# Minibinder edits against a BRA-2-like lectin

The target is lectin BRA-2-like from Percomorphaceae, possibly a single domain of it.

Target sequence: MTDELILIKENKTWEDALDHCRGHHHDLVTITNMDDQKRVQEEAKEASTGYVWMGLSYACTLDLWFWVSDEVVSYQNWALGGAMDDCDMSGAMETGGNHQWFKRNDAEKFNFICSKKKISHSP

Starting minibinder: GKEEEIIVADGDLTIELQTIGGYPHLLILFGGVAVAATITKENAREIKTRSAGLSTKDAVREILDVLKDVKTEDAQKAKALLERVLAQ

Here is the predicted structure of the unmutated complex.
């Protein structure tokens, strides 16, 4: 991952965090490998909440987790248990400890991390 | 909130739209292979309208037609998976 990481120290629900990132032409952060994890967790250490939102969402009808960036979920750093059955869950990273991922209710308010995307021109 | 709408559920094929913060995501699970692709609101509306009440393969053909000019890499992966549905 070569995108710039931007920690937003505002307490937002998961959807509001996504809207914030996308409103600035970024996205909620995606983590596809250990190098990504290391970069993101360094940013997460500066957060003022116990978790930060990531771009990880649960599709309960399909019983699968997906990145809103449309990347396939393969690398995982979940703390405990398997996928949640609750439709209102999204992925958050703890800002201390081992920086593992937790399934948190979308309505909880946390700081969040955007990945800055480059502006694309039409083909 | 997240809103999920099933477009097709037939055997090992599931196609749904998940709208997150106003951003529609086309999600396809077929034979254990999953693809996600962000699409426009207009494409999502057309998919819902044109696929309603159709057989599985006819719905898939309508979805492919709605997306025929969408050139993003993820949309291309989604279309390729749907073509595999038609080929069986």
């Amino acid at each position: 991952m070569t995108d710039e990481l931007i920690l937003i120290k505002e307490n937002k629900t998961w959807e509001d965090a996504l809207d914030h990132c996308r409103g600035h032409h970024h996205d909620l952060v995606t983590i596809t490998n250990m190098d990504d994890q290391k970069r993101v967790q360094e940013e997460a250490k500066e957060a003022s909440t116990g978790y930060v939102w990531m771009g990880l969402s649960y599709a309960c009808t399909l019983d699968l987790w997906f990145w809103v960036s449309d990347e396939v979920v393969s690398y995982q750093n979940w703390a405990l248990g398997g996928a949640m059955d609750d439709c209102d869950m999204s992925g958050a990273m703890e800002t201390g400890g081992n920086h593992q991922w937790f399934k948190r209710n979308d309505a909880e308010k946390f700081n969040f991390i955007c990945s800055k995307k480059k502006i694309s021109h039409s083909p | 909130g997240k809103e999920e709408e099933i477009i097709v559920a037939d055997g090992d094929l599931t196609i749904e739209l998940q709208t997150i913060g106003g951003y529609p995501h086309l999600l396809i699970l077929f034979g254990g292979v999953a693809v996600a692709a962000t699409i426009t609101k207009e494409n999502a509306r057309e998919i819902k309208t044109r696929s309603a009440g159709l057989s599985t393969k006819d719905a898939v053909r309508e979805i492919l037609d709605v997306l025929k000019d969408v050139k993003t890499e993820d949309a291309q992966k989604a279309k390729a998976l749907l073509e595999r549905v038609l080929a069986q």

Every structure and outcome here is a computational prediction, not a laboratory measurement.

## 1. K2T

What does K2T do to binding? Predicted binding is greatly reduced. The binder's K2, in a loop, rests against target W14, hydrogen-bonds to S57 and the backbones of Y58 and M89, and forms a salt bridge with D106. The variant has no reliable placement, but threonine probably lacks the reach and charge for this site. The starting design remains the baseline.

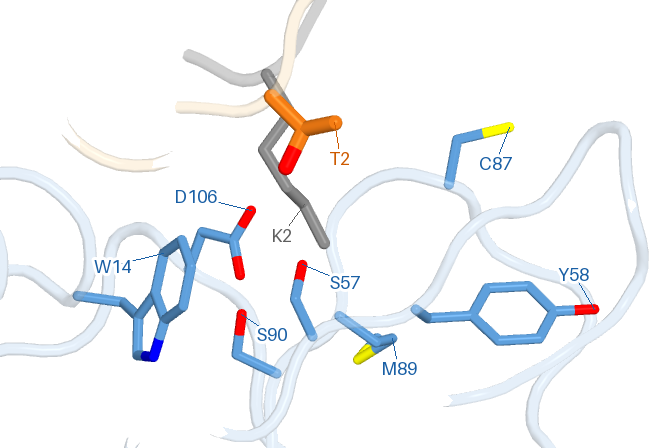
K2T overlaid on the earlier pose, with the old side chain gray, the new one orange and target residues, including W14, S57 and D106, blue. Dashes in these pictures mark polar contacts in a single prediction; a bond that most other predictions lack is treated as absent in the text.

## 2. H25N

Does H25N raise, lower or preserve binding? It lowers predicted binding sharply and is dropped. H25, on the binder's third strand, lies against target F66 and V68. Asparagine may be too small and polar to cover them, though its contacts cannot be modelled with confidence.

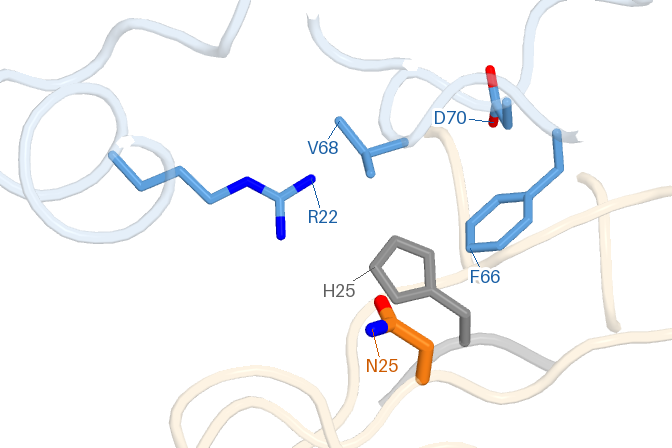
H25N beside target R22, F66, V68 and D70.

## 3. L27P+T38I

Does L27P+T38I retain, exceed or fall short of the baseline's binding? It is predicted to fall far short, with no dependable pose. The binder's L27, on strand three, touches target L62 and F66, while its T38, on strand four, hydrogen-bonds to target D70 through backbone and side chain. Proline can disrupt a strand and isoleucine lacks a hydroxyl, so either could be responsible. Neither is kept.

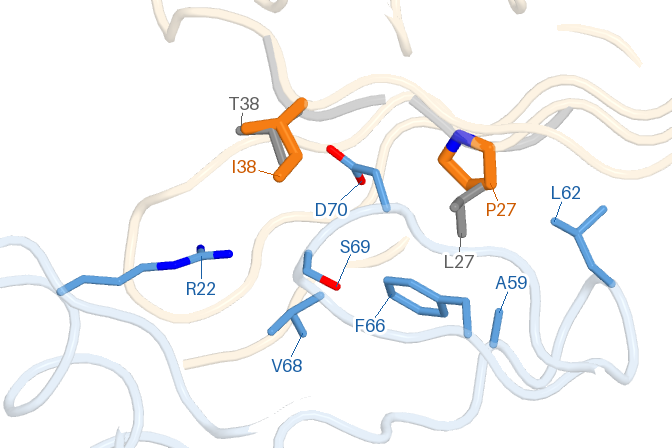
L27P+T38I overlaid on the earlier pose, near target L62, F66 and D70.

## 4. L27A

Does the L27A variant bind more tightly than the baseline? No, computed binding is much weaker, so leucine stays. The variant's placement is uncertain, but this single edit suggests that the binder needs hydrophobic bulk here to reach target L62 and F66.

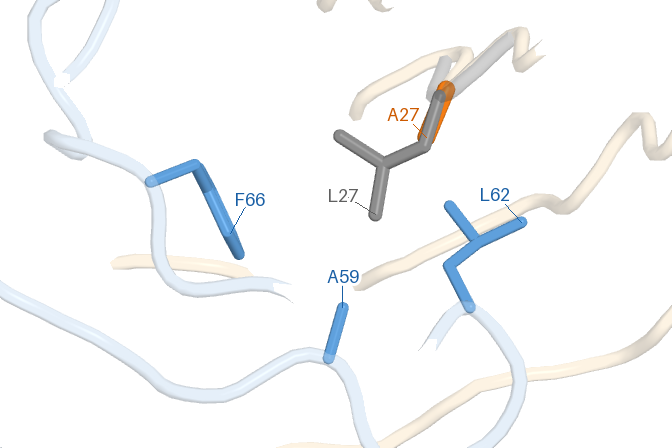
L27A overlaid on the earlier pose, near target A59, L62 and F66.

## 5. D74S

Does D74S affect binding? It seems to: predicted binding improves greatly. D74, on the binder's third helix, puts a negative charge beside target D70. Serine keeps the contact and adds a hydrogen bond, probably replacing repulsion with attraction. The binder's A34 also meets target L64, and its A36 shifts from target D70 to F66. This variant becomes the baseline.

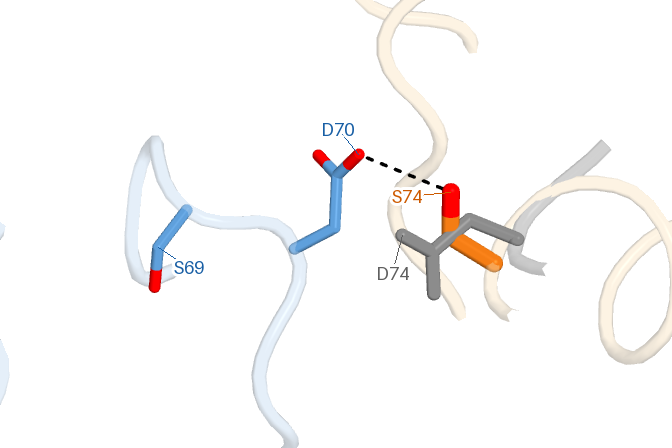
D74S beside target S69 and D70.

## 6. G21R

Would G21R hurt the binder's grip? No, it is expected to improve it greatly. Glycine in this binder loop offers only a backbone hydrogen bond to target E15. Arginine instead lies along a target helix and forms salt bridges with E15, D16 and D19. Matching that acidic patch apparently outweighs the contacts lost between binder I20 and target F66, and between binder L27 and target L62. G21R joins the baseline.

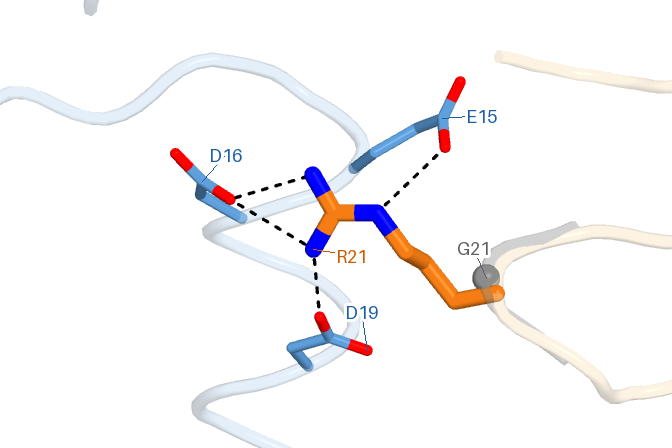
G21R beside target E15, D16 and D19.

## 7. A34L+T38I

What is the consequence of A34L+T38I? Modelled binding is greatly reduced, with no trustworthy pose, and both edits are dropped. They share the binder's fourth strand, where leucine might crowd target L64 and isoleucine cannot make threonine's side-chain hydrogen bond to target D70. T38I also appears in step 3, but is never tried alone, so the cause stays open.

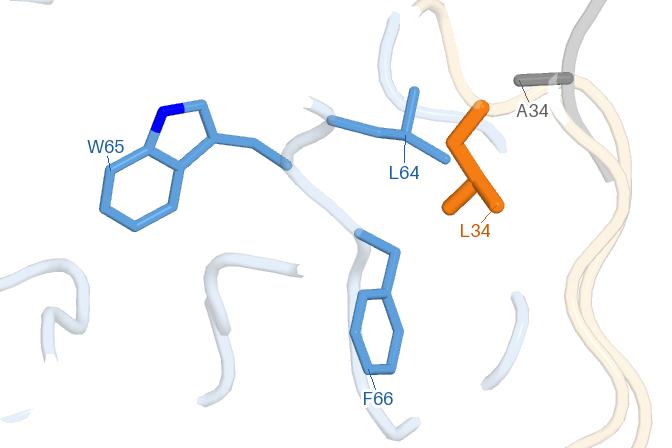
A34L overlaid on the earlier pose, near target L64, W65 and F66.

## 8. H25L

Does H25L raise, lower or preserve binding? In the prediction it lowers it steeply, and histidine stays. Leucine still touches target F66 but loses V68. Among other shifts, the binder's Q18 gives up its hydrogen bond to target S57. Hydrophobic character alone seems insufficient at position 25, where shape or polar groups may matter too.

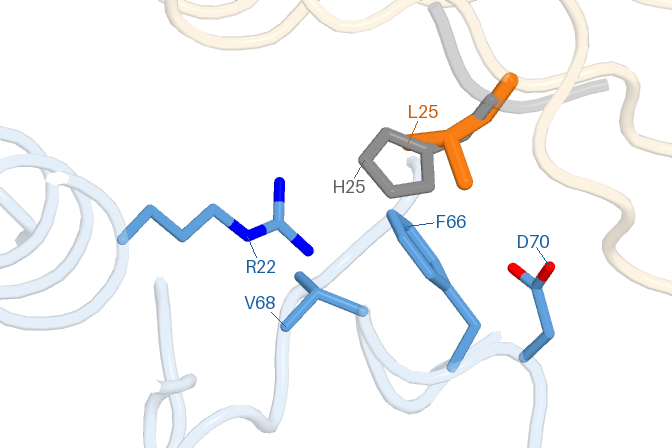
H25L beside target R22, F66, V68 and D70.

## 9. T14S+Y23F

Does T14S+Y23F match, exceed or fall short of the baseline? It roughly matches its predicted binding. Serine on the binder's second strand only grazes target L62, and phenylalanine on the third hardly reaches target R22. The original residues sit more snugly, but that seems to count for little. The baseline is unchanged.

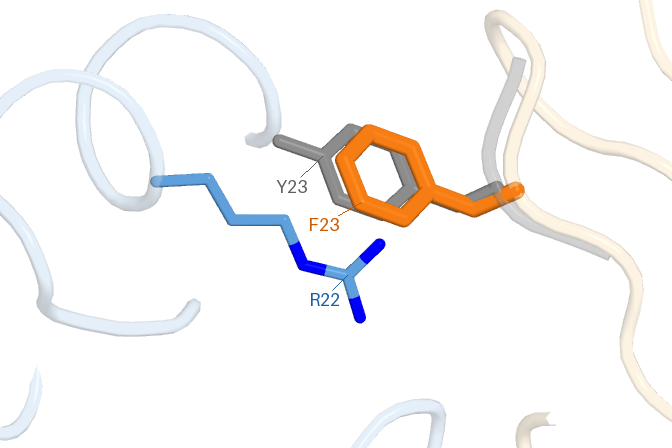
Y23F beside target R22.

## 10. I20Y

Does the I20Y variant bind more tightly than the baseline? No, predicted binding is much weaker. Tyrosine, on the binder's second strand, keeps isoleucine's contacts with target W14, E15 and L18 and adds V68. Although hydrogen bonds appear elsewhere, the binder's K2, R21 and A34 lose their packing against target W14, D19 and L64, respectively. The larger ring may unsettle the surrounding fit. Isoleucine stays.

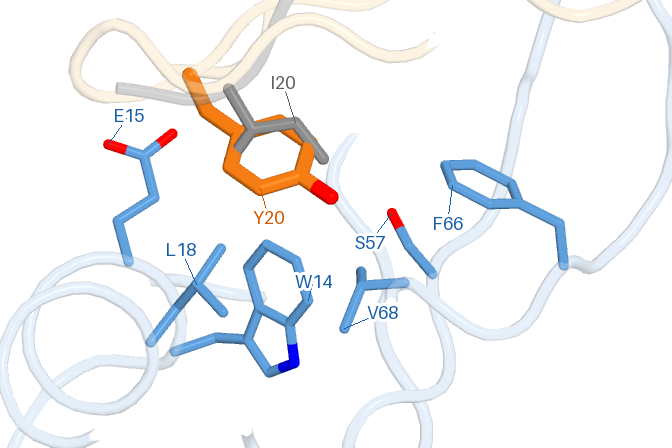
I20Y beside target W14, E15, L18 and V68.

## 11. H25R

Does H25R affect binding? It doesn't appear to in the prediction. Arginine trades histidine's packing against target F66 and V68 for a hydrogen bond to the W67 backbone and a salt bridge with D70. These polar contacts may provide compensation that asparagine and leucine cannot. The baseline keeps histidine.

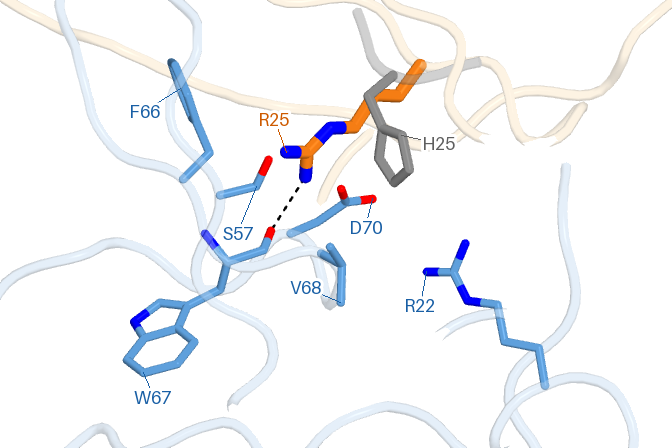
H25R beside target F66, W67, V68 and D70.

## 12. K2A

Would K2A hurt the binder's grip? Yes, it is expected to weaken binding, and it is dropped. Alanine preserves a backbone hydrogen bond to target E15 but loses lysine's contacts with W14, S57, M89, S90 and D106. The binder's E4 also loses its hold on target A59 and C60. As in step 1, the long, charged side chain seems to matter.

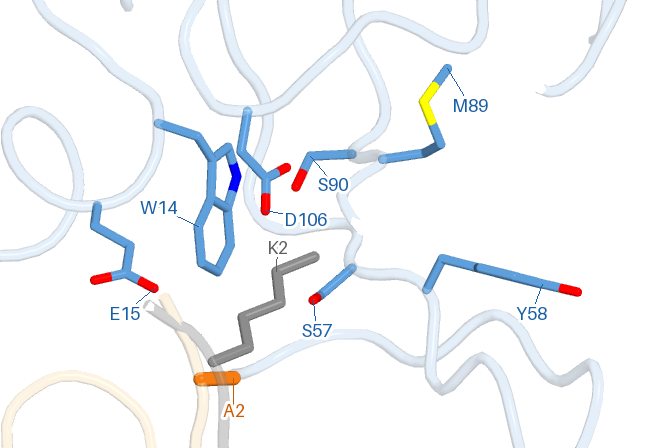
K2A beside target W14, E15, S57, M89, S90 and D106.

## 13. A34V

What does A34V do to binding? Computed binding is essentially unaltered. Valine touches target L64 as alanine does, and the contact shifts elsewhere bring no clear net gain. This spot on the binder's fourth strand seems to accept a little extra bulk without rewarding it, and alanine stays.

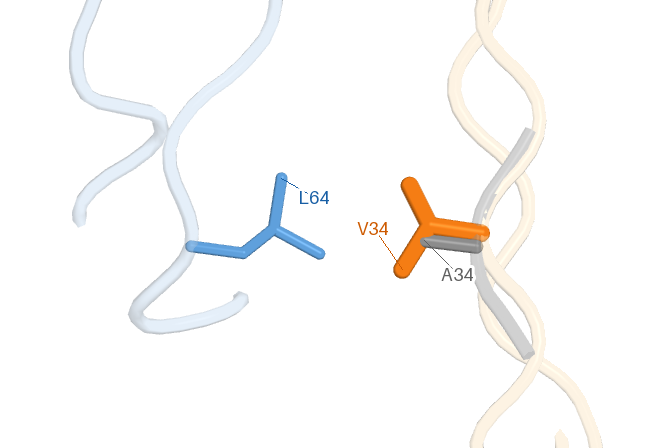
A34V beside target L64.

## 14. T14K+E16A

Does T14K+E16A raise, lower or preserve binding? It raises predicted binding, and both edits enter the baseline. These positions on the binder's second strand touch target L62 before and after. The binder's E4 gains packing against target T61, and its L27 regains target L62. Alanine may suit this hydrophobic spot better than glutamate, or a more positive binder may suit the target's acidic face, but neither edit can be credited alone.

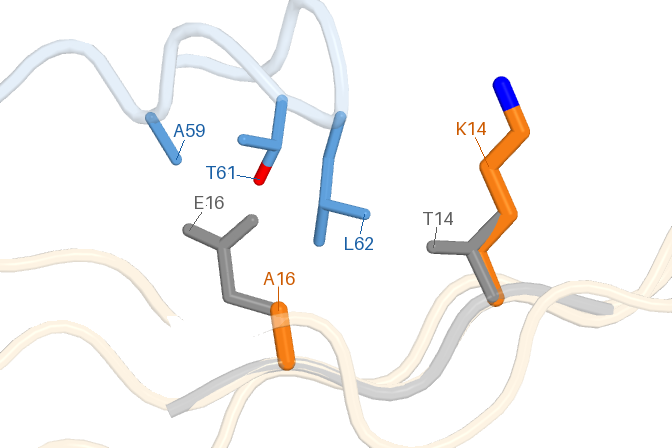
T14K+E16A beside target A59, T61 and L62.

## 15. Y23F

Does Y23F alone retain, exceed or fall short of the baseline's binding? It is predicted to retain it. Phenylalanine rests against target R22 as tyrosine does, suggesting that the hydroxyl is dispensable. The binder's L27 slips off target L62 at no evident cost. The edit is not carried forward.

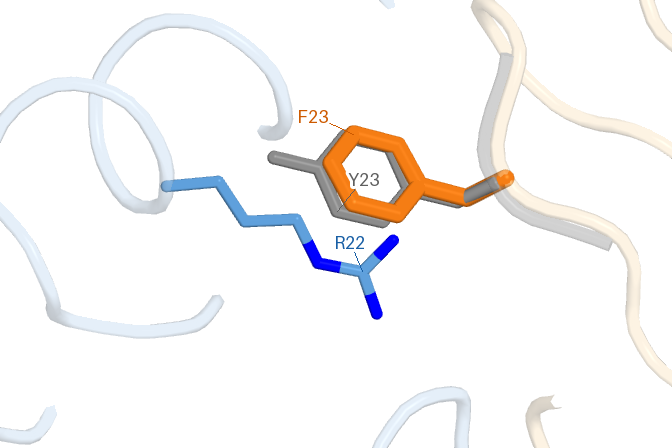
Y23F next to target R22.

## 16. K14H

Does the K14H variant bind more tightly than the baseline? No, modelled binding is essentially unchanged, and lysine stays. Both side chains lie against target L62. Since histidine is mostly neutral, a positive charge at binder position 14 seems unnecessary.

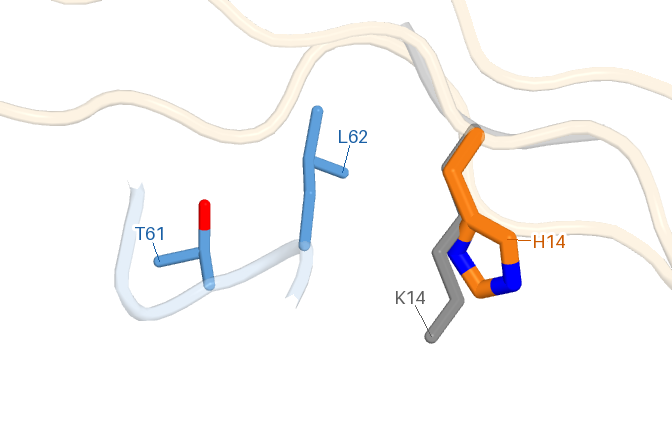
K14H beside target T61 and L62.

## 17. A37L

Does A37L affect binding? Apparently not: predicted binding holds steady. Either residue, on the binder's fourth strand, only brushes target D70, so the added bulk probably finds nothing to grip. The baseline keeps alanine.

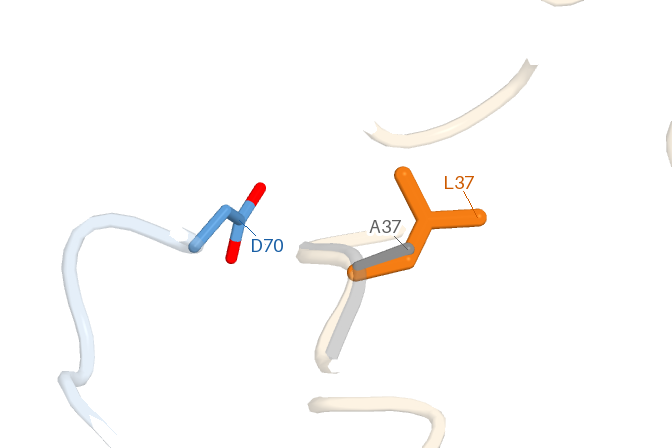
A37L beside target D70.

## What the predictions favor

The best design carries T14K+E16A+G21R+D74S. Its interface is confidently modelled, and it is predicted to bind far better than the start.

Final minibinder: GKEEEIIVADGDLKIALQTIRGYPHLLILFGGVAVAATITKENAREIKTRSAGLSTKDAVREILDVLKDVKTESAQKAKALLERVLAQ

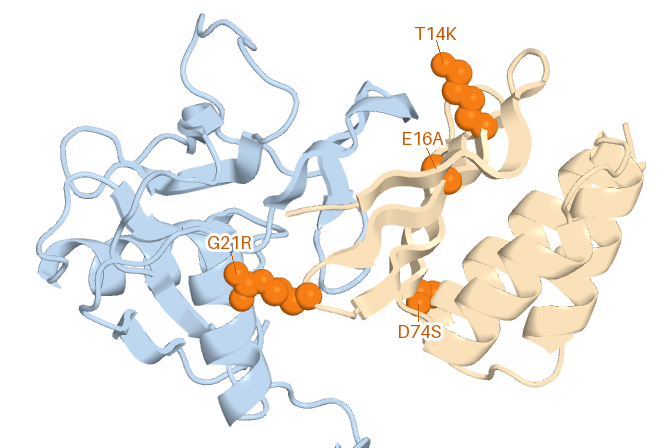
The whole final complex, with the target pale blue, the binder pale orange and side chains that differ from the start as orange spheres.

The predictions favor a binder that complements the target's acidic residues. That means lysine at binder position 2 to reach target D106 and its neighboring hydrogen-bond partners, arginine at 21 for target E15, D16 and D19, and a small, neutral hydrogen-bond donor at 74 beside target D70.

They also favor well-fitted cover for hydrophobic patches: binder I20 against target W14 and L18, binder L27 against target L62 and F66, and binder H25 against target F66 and V68, with arginine a comparable alternative at 25. The binder's E4, Q18 and T38 supply hydrogen bonds in the final model, though none is tested alone. Lysine at binder position 14 and alanine at 16 help as a pair, while positions 14, 23, 34 and 37 tolerate some variation.

On the binder, the predictions argue against short side chains at 2 or 27, tyrosine at 20, asparagine or leucine at 25, and a negative charge at 74.